# Designing an antibody against a plasmid stabilization system protein

This site asks a binder to satisfy opposite charges and bury nonpolar surface at the same time. The target, a plasmid stabilization system protein from Planctomycetota, presents a mostly helical face where acidic and basic side chains flank a hydrophobic patch.

Target sequence: MRYRVLLSDELLAGVERHLDYLEQQSGGPGVAARWWEKAVEQVLSLDQMPNRCPLAPENDFEELTIRMLIVDRCLFLFTVDEKESVVRVLKMRHGSQSPRPL

Starting antibody Fv: VH: EVQLQQSGAELVRAGSSVKMSCKASGYHFTYSLMNWVKQRPGQGLEWIGYIFPQRGSTKYNEKFKGKTTLTVDKSSSTAYMQLRSLTSEDSAVYFCAREVLKGESDYLGYWGQGTTLTVSS VL: DIQMTQTTSSLSASLGDRVTISCRASQDISGFLNWYQQKPDGTVSLLIYYSSNLASGVPSRFSGSGSGTDYSLTISNLEQEDIATYFCQQSYDDYYTFGGGTKLEIK

Predicted starting complex, target first:
Amino acid sequence: MRYRVLLSDELLAGVERHLDYLEQQSGGPGVAARWWEKAVEQVLSLDQMPNRCPLAPENDFEELTIRMLIVDRCLFLFTVDEKESVVRVLKMRHGSQSPRPL
Amino acid sequence: EVQLQQSGAELVRAGSSVKMSCKASGYHFTYSLMNWVKQRPGQGLEWIGYIFPQRGSTKYNEKFKGKTTLTVDKSSSTAYMQLRSLTSEDSAVYFCAREVLKGESDYLGYWGQGTTLTVSS
Amino acid sequence: DIQMTQTTSSLSASLGDRVTISCRASQDISGFLNWYQQKPDGTVSLLIYYSSNLASGVPSRFSGSGSGTDYSLTISNLEQEDIATYFCQQSYDDYYTFGGGTKLEIK
Repeated sequence: MRYRVLLSDELLAGVERHLDYLEQQSGGPGVAARWWEKAVEQVLSLDQMPNRCPLAPENDFEELTIRMLIVDRCLFLFTVDEKESVVRVLKMRHGSQSPRPL
Repeated sequence: EVQLQQSGAELVRAGSSVKMSCKASGYHFTYSLMNWVKQRPGQGLEWIGYIFPQRGSTKYNEKFKGKTTLTVDKSSSTAYMQLRSLTSEDSAVYFCAREVLKGESDYLGYWGQGTTLTVSS
Repeated sequence: DIQMTQTTSSLSASLGDRVTISCRASQDISGFLNWYQQKPDGTVSLLIYYSSNLASGVPSRFSGSGSGTDYSLTISNLEQEDIATYFCQQSYDDYYTFGGGTKLEIK
């Protein structure tokens, strides 16, 4: 079964902030670009078998089932809509941050 | 079917500037670093630098800082290299090359055909 | 800078031969070494990445080996199409450097 992967505006903004952080910390684009390539590949892979990913702690705050995809130390939080065959990637956070309501 | 199509040969006068292009197709342009490599006649390969197309941020070989400016146009999937204050030392073939990451390793997986620059006095 | 040295600048061999091209790094690069082929028409392509992995579409007569500072590219059963210049390149750090190249000619 194949799903459409939809990215929220909040997710895209979070990714941009993370890229900026990585460039600032490493003093250049290399670390950020390699993370970006990895992240894009893994997020797009959610078009197949997205339920392979573990449940996120954010489920304590939500009615929906929230899963997480881990890329290095970042958590991509998503839901699976089985009726529409859609994966919605809602938000990202660093794994060291506390879970919060979405 | 990744392709990097570079602009045509250039003949320019010493002291001027030139801007050459590398049009990418067959992959998502913003996903990979774009590298530039210089080869003087009968010489080896020399890394110039790279650009991260998603953000426009660059890294240069120190030898080429001040000589070279790398830019991109995301809407046309095209990378550009500008060389300024041209001298005969700049006469060379210039390649663009897409960097590929596989596991922990990276390599220049796809190369353009090269643009020949000849600087006349 | 990590300096990459290919001490043999040109090499002649006969069709069907086994040839080995050496590359030495000025420091341990932990296997982060790539090999490129430049054909006489000027086209450049990847042959080997991470010391020993064949790039897609590369004939199995090409192989790479080495570790630490010493690496080699081996071509078994040399063919006419293997006339080219071969470059090593390190990707251990974010300041890429190439060897000087080894031009292979057929006798």

Binder residues are labelled HC (heavy chain) or LC (light chain) and numbered sequentially along each chain, without an antibody numbering scheme. Residues with neither label belong to the target. All structures, and all verdicts on binding, come from computation rather than experiment. Each variant is built on and compared with the reference, the best design so far, which is initially the starting Fv.

## 1. HC positions 31 and 52

How does HC Tyr31 to Trp, with HC Phe52 to Ile, look for binding?

Prediction: Very poor; binding deteriorates sharply. In the reference, HC Tyr31 rests on Val40, and HC Phe52 lies against Leu19, Pro29, Ala32, Ala33 and Trp36. The variant has no reliable pose. Isoleucine may cover that patch less well than a flat ring, or tryptophan may be too bulky.

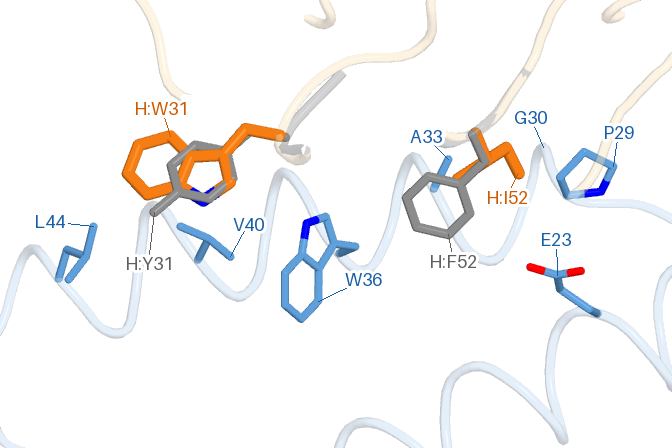
HC Tyr31 to Trp and HC Phe52 to Ile, overlaid on the reference pose near Pro29, Trp36 and Val40, with old side chains gray, new ones orange and target residues blue. Only one of the repeated predictions is pictured each time, with dashes for its possible hydrogen bonds; the discussion ignores those that don't recur across predictions.

## 2. HC position 101 and LC position 94

Do HC Leu101 to Glu and LC Asp94 to His leave binding better or worse?

Prediction: Far worse. Both original residues engage Arg34, the leucine by packing and the aspartate through a salt bridge. The variant cannot be placed with confidence, so any charge pairing the new glutamate offers apparently fails to compensate.

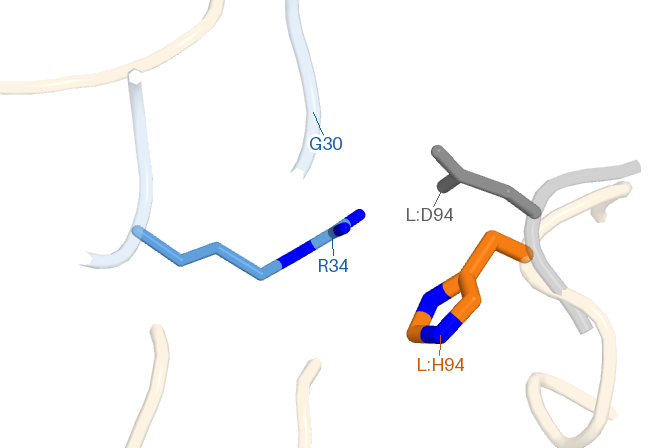
LC Asp94 to His, overlaid on the reference pose beside Gly30 and Arg34.

## 3. HC positions 54 and 57

Is HC Gln54 to Trp, together with HC Ser57 to Leu, harmful or helpful?

Prediction: Very harmful, apparently. HC Gln54 lies against Trp36, while HC Ser57 touches Pro29 and hydrogen-bonds to Glu23. No dependable binding geometry emerges. Leucine cannot supply that hydrogen bond, and both larger side chains may suit this acidic edge poorly.

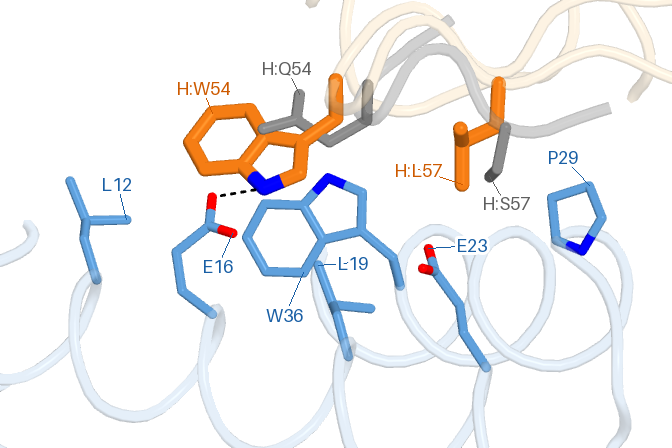
HC Gln54 to Trp and HC Ser57 to Leu, near Glu16, Glu23, Pro29 and Trp36.

## 4. HC positions 50 and 55

What is the outlook for HC Tyr50 to Trp with HC Arg55 to Asn?

Prediction: Very poor, with much weaker binding. HC Tyr50 covers Pro29 and Gly30, and HC Arg55 forms salt bridges with Glu16, Asp20 and Glu23. The variant's pose is uncertain. Short, neutral asparagine is unlikely to serve that acidic cluster, though the tryptophan may share the blame.

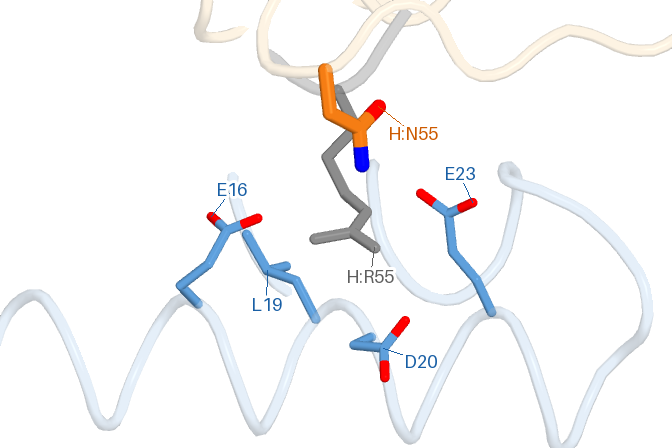
HC Arg55 to Asn, overlaid on the reference pose beside Glu16, Leu19, Asp20 and Glu23.

## 5. HC position 54

Does HC Gln54 to Lys make binding stronger or weaker than in the reference?

Prediction: Stronger. Lysine keeps glutamine's contact with Trp36, reaches Leu19 and adds a salt bridge to Glu16. A long nonpolar stem with a positive tip seems well matched to this boundary between hydrophobic and acidic surface. Elsewhere, HC Leu101 gains a backbone hydrogen bond to Glu37, and HC Phe52 loses touch with Leu19. This variant becomes the reference.

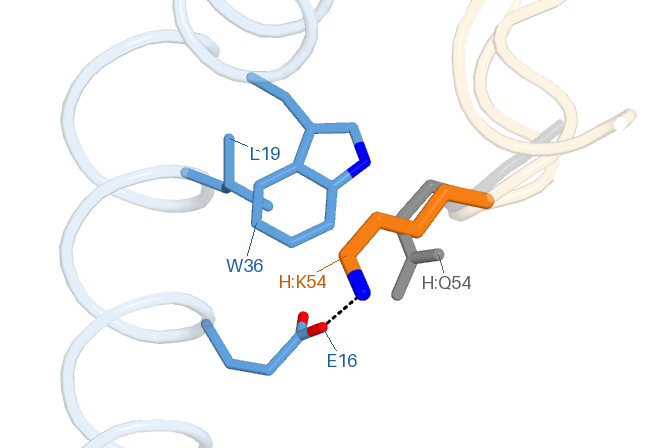
HC Gln54 to Lys, with Glu16, Leu19 and Trp36.

## 6. HC positions 50 and 99

Do HC Tyr50 to Gly and HC Glu99 to Ile hurt or help?

Prediction: They appear to hurt. The tyrosine's packing on Pro29 and Gly30 disappears, as does the glutamate's salt bridge to Arg34, and neither replacement makes steady contact. The hydrogen bonds from LC Tyr96 to Arg34 and HC Leu101 to Glu37 also go, suggesting that the damage spreads to neighbors.

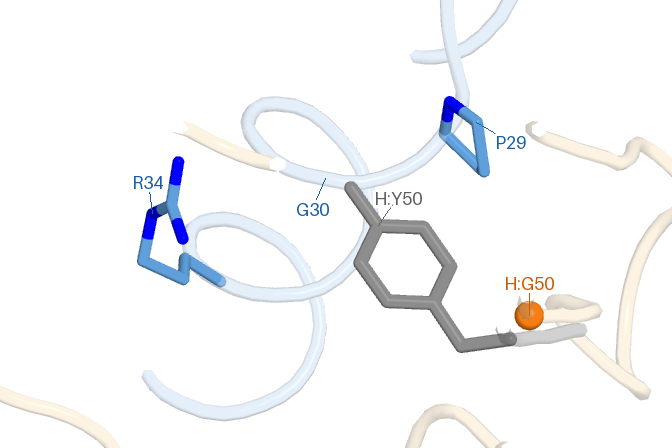
HC Tyr50 to Gly, near Pro29, Gly30 and Arg34.

## 7. HC position 57

How does HC Ser57 to Arg look for binding?

Prediction: Poor; binding declines. Arginine turns serine's hydrogen bond with Glu23 into a salt bridge and still touches Pro29, but HC Phe52 loses contact with Ala32. Since HC Arg55 already pairs with Glu23, another large cation may add little while disturbing nearby packing.

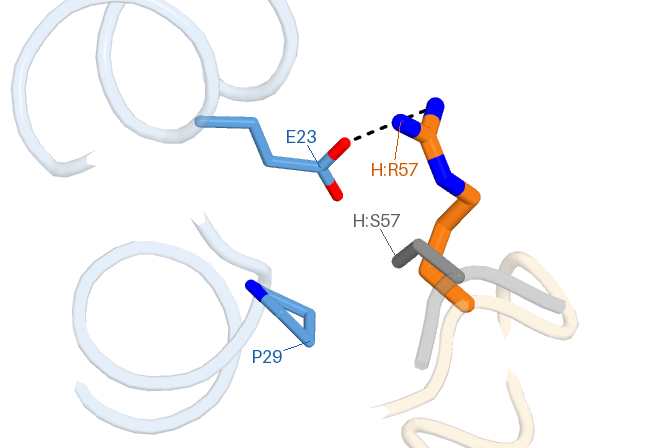
HC Ser57 to Arg, beside Glu23 and Pro29.

## 8. HC positions 58 and 109

Is binding better or worse after HC Thr58 to Ala and HC Gly109 to Ala?

Prediction: Better. HC position 58 only grazes Pro29 before and after, and HC position 109 has no steady target contact. HC Tyr31 newly reaches Leu44, but the mutated residues' own contacts do not explain the gain. Both alanines are carried forward.

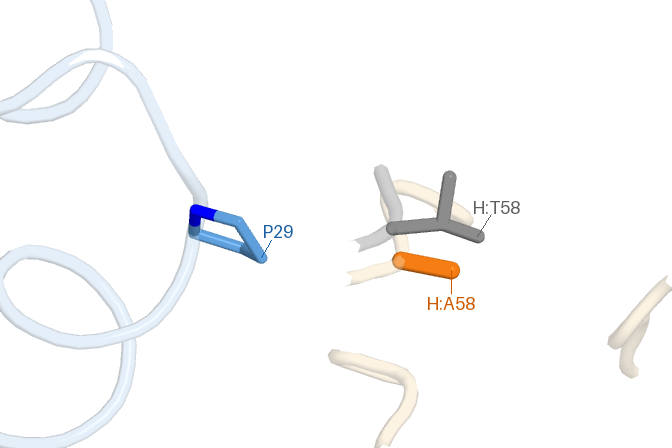
HC Thr58 to Ala, near Pro29.

## 9. HC positions 31, 106 and 107

Is combining HC Tyr31 to Ser, HC Asp106 to Pro and HC Tyr107 to Ala harmful or helpful?

Prediction: Helpful, apparently. Serine keeps only Val40 from the tyrosine's contacts with Trp36, Val40 and Leu44, while HC His28 takes up Leu44. Proline packs against Arg34 in place of a salt bridge, HC position 107 stays off the interface, and HC Glu104 comes near the like-charged Asp72. These contacts hardly explain a gain, though proline might stiffen its loop. All three mutations enter the reference.

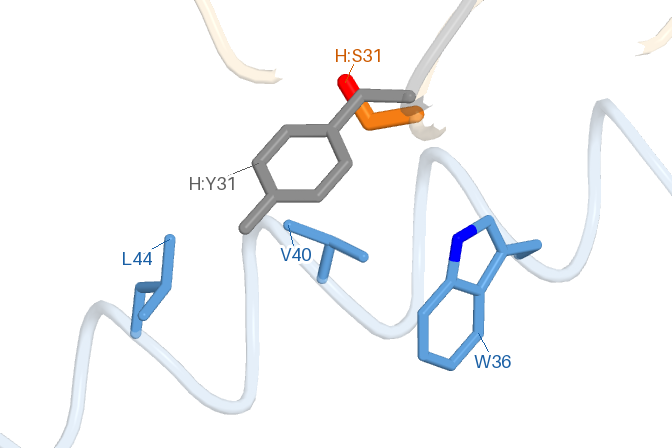
HC Tyr31 to Ser, with Trp36, Val40 and Leu44.

## 10. LC position 53

What are the prospects for LC Asn53 to Ser?

Prediction: Unremarkable, with binding essentially unchanged. Neither side chain makes steady contact with the target, which fits the lack of effect. The reference keeps its asparagine.

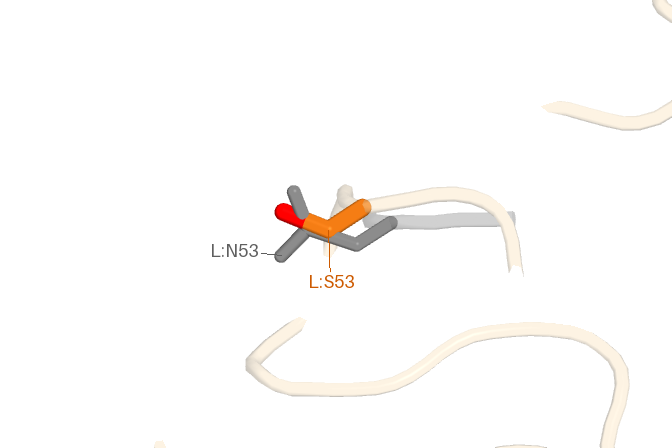
LC Asn53 to Ser, with no target residue close enough to show.

## 11. HC positions 32 and 58

Do HC Ser32 to Asp and HC Ala58 to Leu strengthen or weaken binding?

Prediction: They weaken it greatly. Where serine merely brushes Glu37, aspartate presses a negative charge against it, making repulsion a plausible cause. The leucine, like alanine, scarcely meets Pro29. Packing is also lost from HC His28, HC Phe52 and HC Lys59.

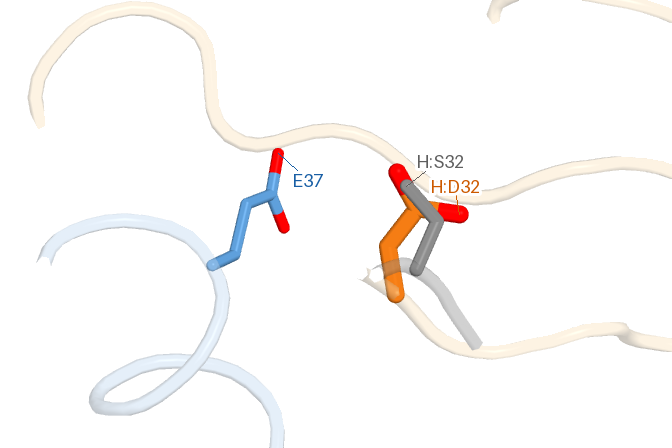
HC Ser32 to Asp, beside Glu37.

## 12. HC position 57 and LC positions 53 and 93

Do HC Ser57 to Arg, LC Asn53 to Ser and LC Asp93 to Ile harm or help?

Prediction: Neither, apparently. Arginine again replaces the hydrogen bond to Glu23 with a salt bridge, and both LC positions stay clear of the target. HC Arg55 gains a hydrogen bond to the Glu16 backbone, while HC Tyr50 loses Pro29 and HC Phe52 loses Leu19. Why the predicted penalty of variant 7 is absent is unclear, since both the reference and the accompanying mutations differ. Nothing is carried forward.

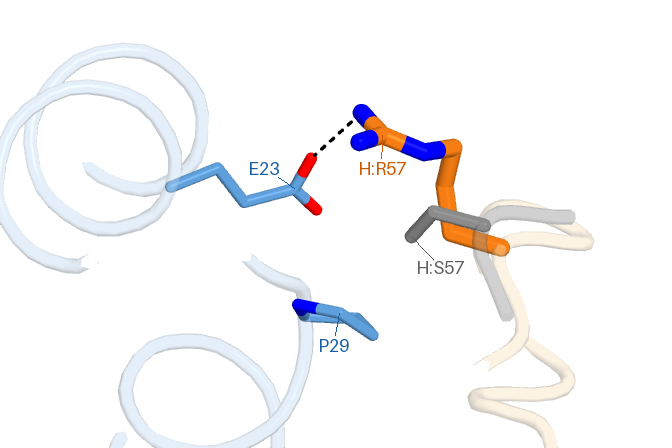
HC Ser57 to Arg in this combination, beside Glu23 and Pro29.

## 13. HC positions 32 and 52

How does HC Ser32 to Leu, with HC Phe52 to Glu, look for binding?

Prediction: Very poor; binding falls steeply. The variant yields no trustworthy pose. Glutamate puts a charge where a ring covers the hydrophobic patch, which is probably costly, and leucine offers no polar partner to nearby Glu37.

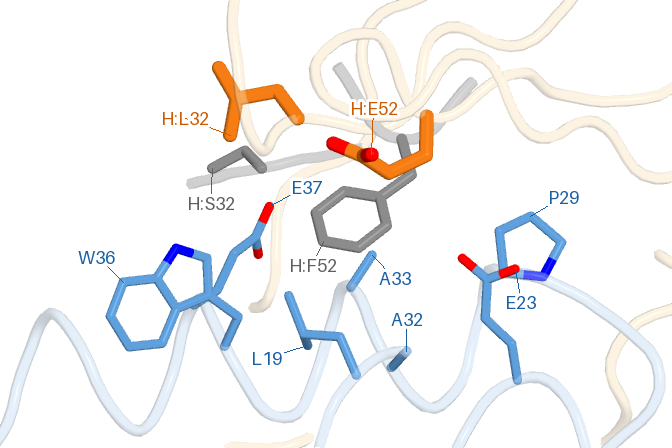
HC Ser32 to Leu and HC Phe52 to Glu, near Leu19, Pro29, Ala33, Trp36 and Glu37.

## 14. LC position 94

Does LC Asp94 to Tyr leave binding better or worse than in the reference?

Prediction: Worse. Tyrosine settles against Gly30, Val31 and Arg34 but gives up the salt bridge to Arg34. HC Ser31 also loses Val40, and HC Phe52 loses Leu19. Charge pairing seems worth more here than added surface, consistent with the histidine in variant 2.

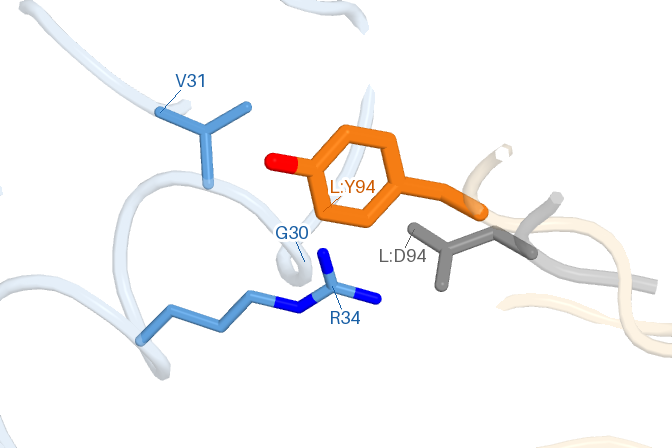
LC Asp94 to Tyr, with Gly30, Val31 and Arg34.

## 15. HC positions 50 and 52

Is HC Tyr50 to Thr, paired with HC Phe52 to Tyr, harmful or helpful?

Prediction: Very harmful, apparently. Threonine hardly reaches Pro29 and leaves Gly30 uncovered. The new tyrosine retains Pro29 and Ala33 but loses phenylalanine's contacts with Leu19, Ala32 and Trp36. Its hydroxyl may fit the nonpolar patch badly, although the two effects cannot be separated.

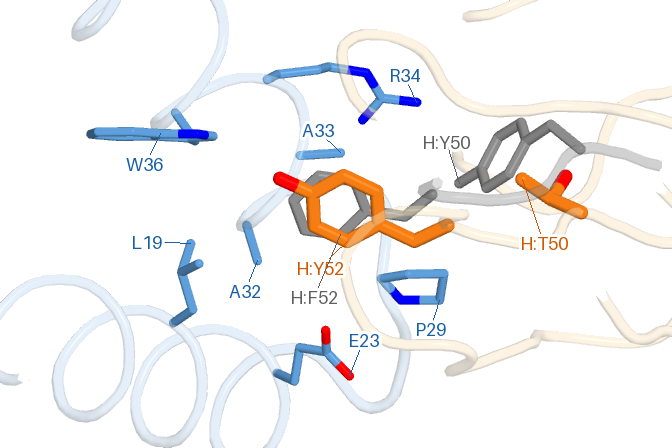
HC Tyr50 to Thr and HC Phe52 to Tyr, near Leu19, Pro29, Ala32, Ala33 and Trp36.

## 16. HC positions 28 and 32

What is the outlook for HC His28 to Ile with HC Ser32 to Asn?

Prediction: Promising; binding improves. Histidine's packing on Leu44 gives way to isoleucine's faint contact with Val40 and Leu44. Asparagine hydrogen-bonds to Glu37, which serine only brushes. A neutral donor plausibly suits this carboxylate better than aspartate or leucine, though neither mutation is tested alone. Both join the reference.

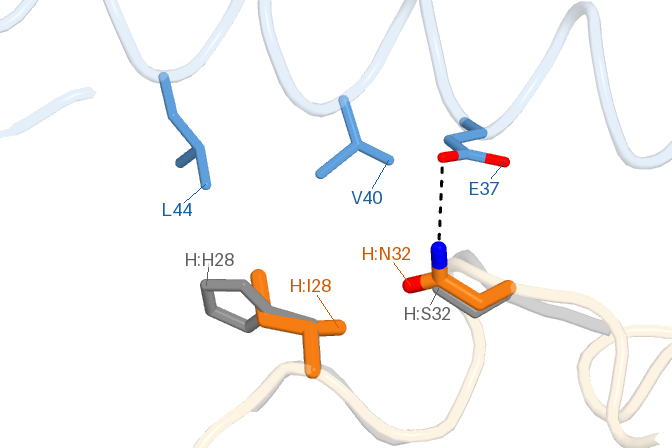
HC His28 to Ile and HC Ser32 to Asn, with Glu37, Val40 and Leu44.

## 17. HC positions 30, 50 and 54

Is binding better or worse with HC Thr30 to Asn, HC Tyr50 to Ala and HC Lys54 to Arg?

Prediction: Far worse. Asparagine makes a backbone hydrogen bond to Trp36, which threonine only grazes. Arginine keeps lysine's contacts with Glu16 and Trp36 but loses Leu19. Alanine abandons Pro29 and Gly30, and LC Tyr96 lets go of Arg34, as in variant 6. Losing the ring is a likely contributor.

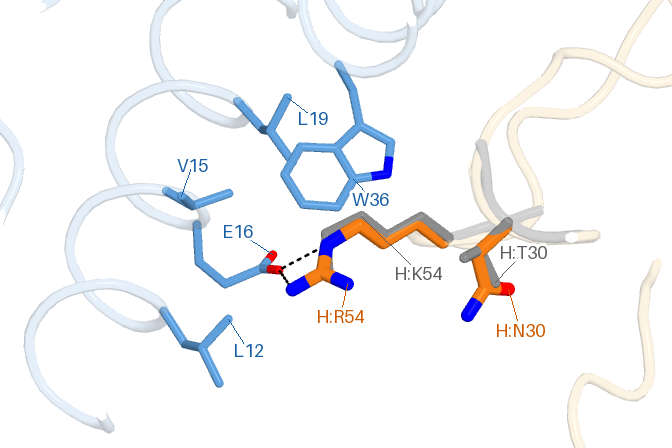
HC Thr30 to Asn and HC Lys54 to Arg, near Glu16, Leu19 and Trp36.

## What this target wants

The best design overall is variant 16, which also carries the mutations of variants 5, 8 and 9. It has a confidently modelled interface and is predicted to bind far better than the starting Fv.

Final sequence: VH: EVQLQQSGAELVRAGSSVKMSCKASGYIFTSNLMNWVKQRPGQGLEWIGYIFPKRGSAKYNEKFKGKTTLTVDKSSSTAYMQLRSLTSEDSAVYFCAREVLKGESPALAYWGQGTTLTVSS VL: DIQMTQTTSSLSASLGDRVTISCRASQDISGFLNWYQQKPDGTVSLLIYYSSNLASGVPSRFSGSGSGTDYSLTISNLEQEDIATYFCQQSYDDYYTFGGGTKLEIK

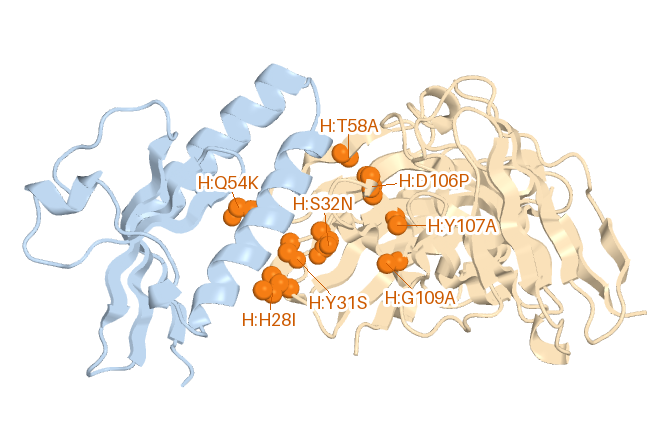
The final complex, with the target pale blue, the binder pale orange and side chains that differ from the start as orange spheres.

The predictions favor aromatic cover at the center: HC Tyr50 on Pro29 and Gly30, and HC Phe52 across Leu19, Pro29, Ala32, Ala33 and Trp36. Every variant replacing either is predicted to bind worse, although always with other mutations present.

Around that center, they favor complementary charge. HC Lys54 and HC Arg55 serve the acidic cluster of Glu16, Asp20 and Glu23, supported by the small donor HC Ser57. Arg34 takes carboxylates from HC Glu99 and LC Asp94, a hydrogen bond from LC Tyr96, and packing from HC Leu101 and HC Pro106. HC Glu104 pairs with Lys38, and the neutral donor HC Asn32 meets Glu37.

The models argue against an acid beside Glu37, a charge on the hydrophobic patch, and trading the LC Asp94 salt bridge for bulk. They also give no reason to enlarge HC Ser57 just to gain a salt bridge.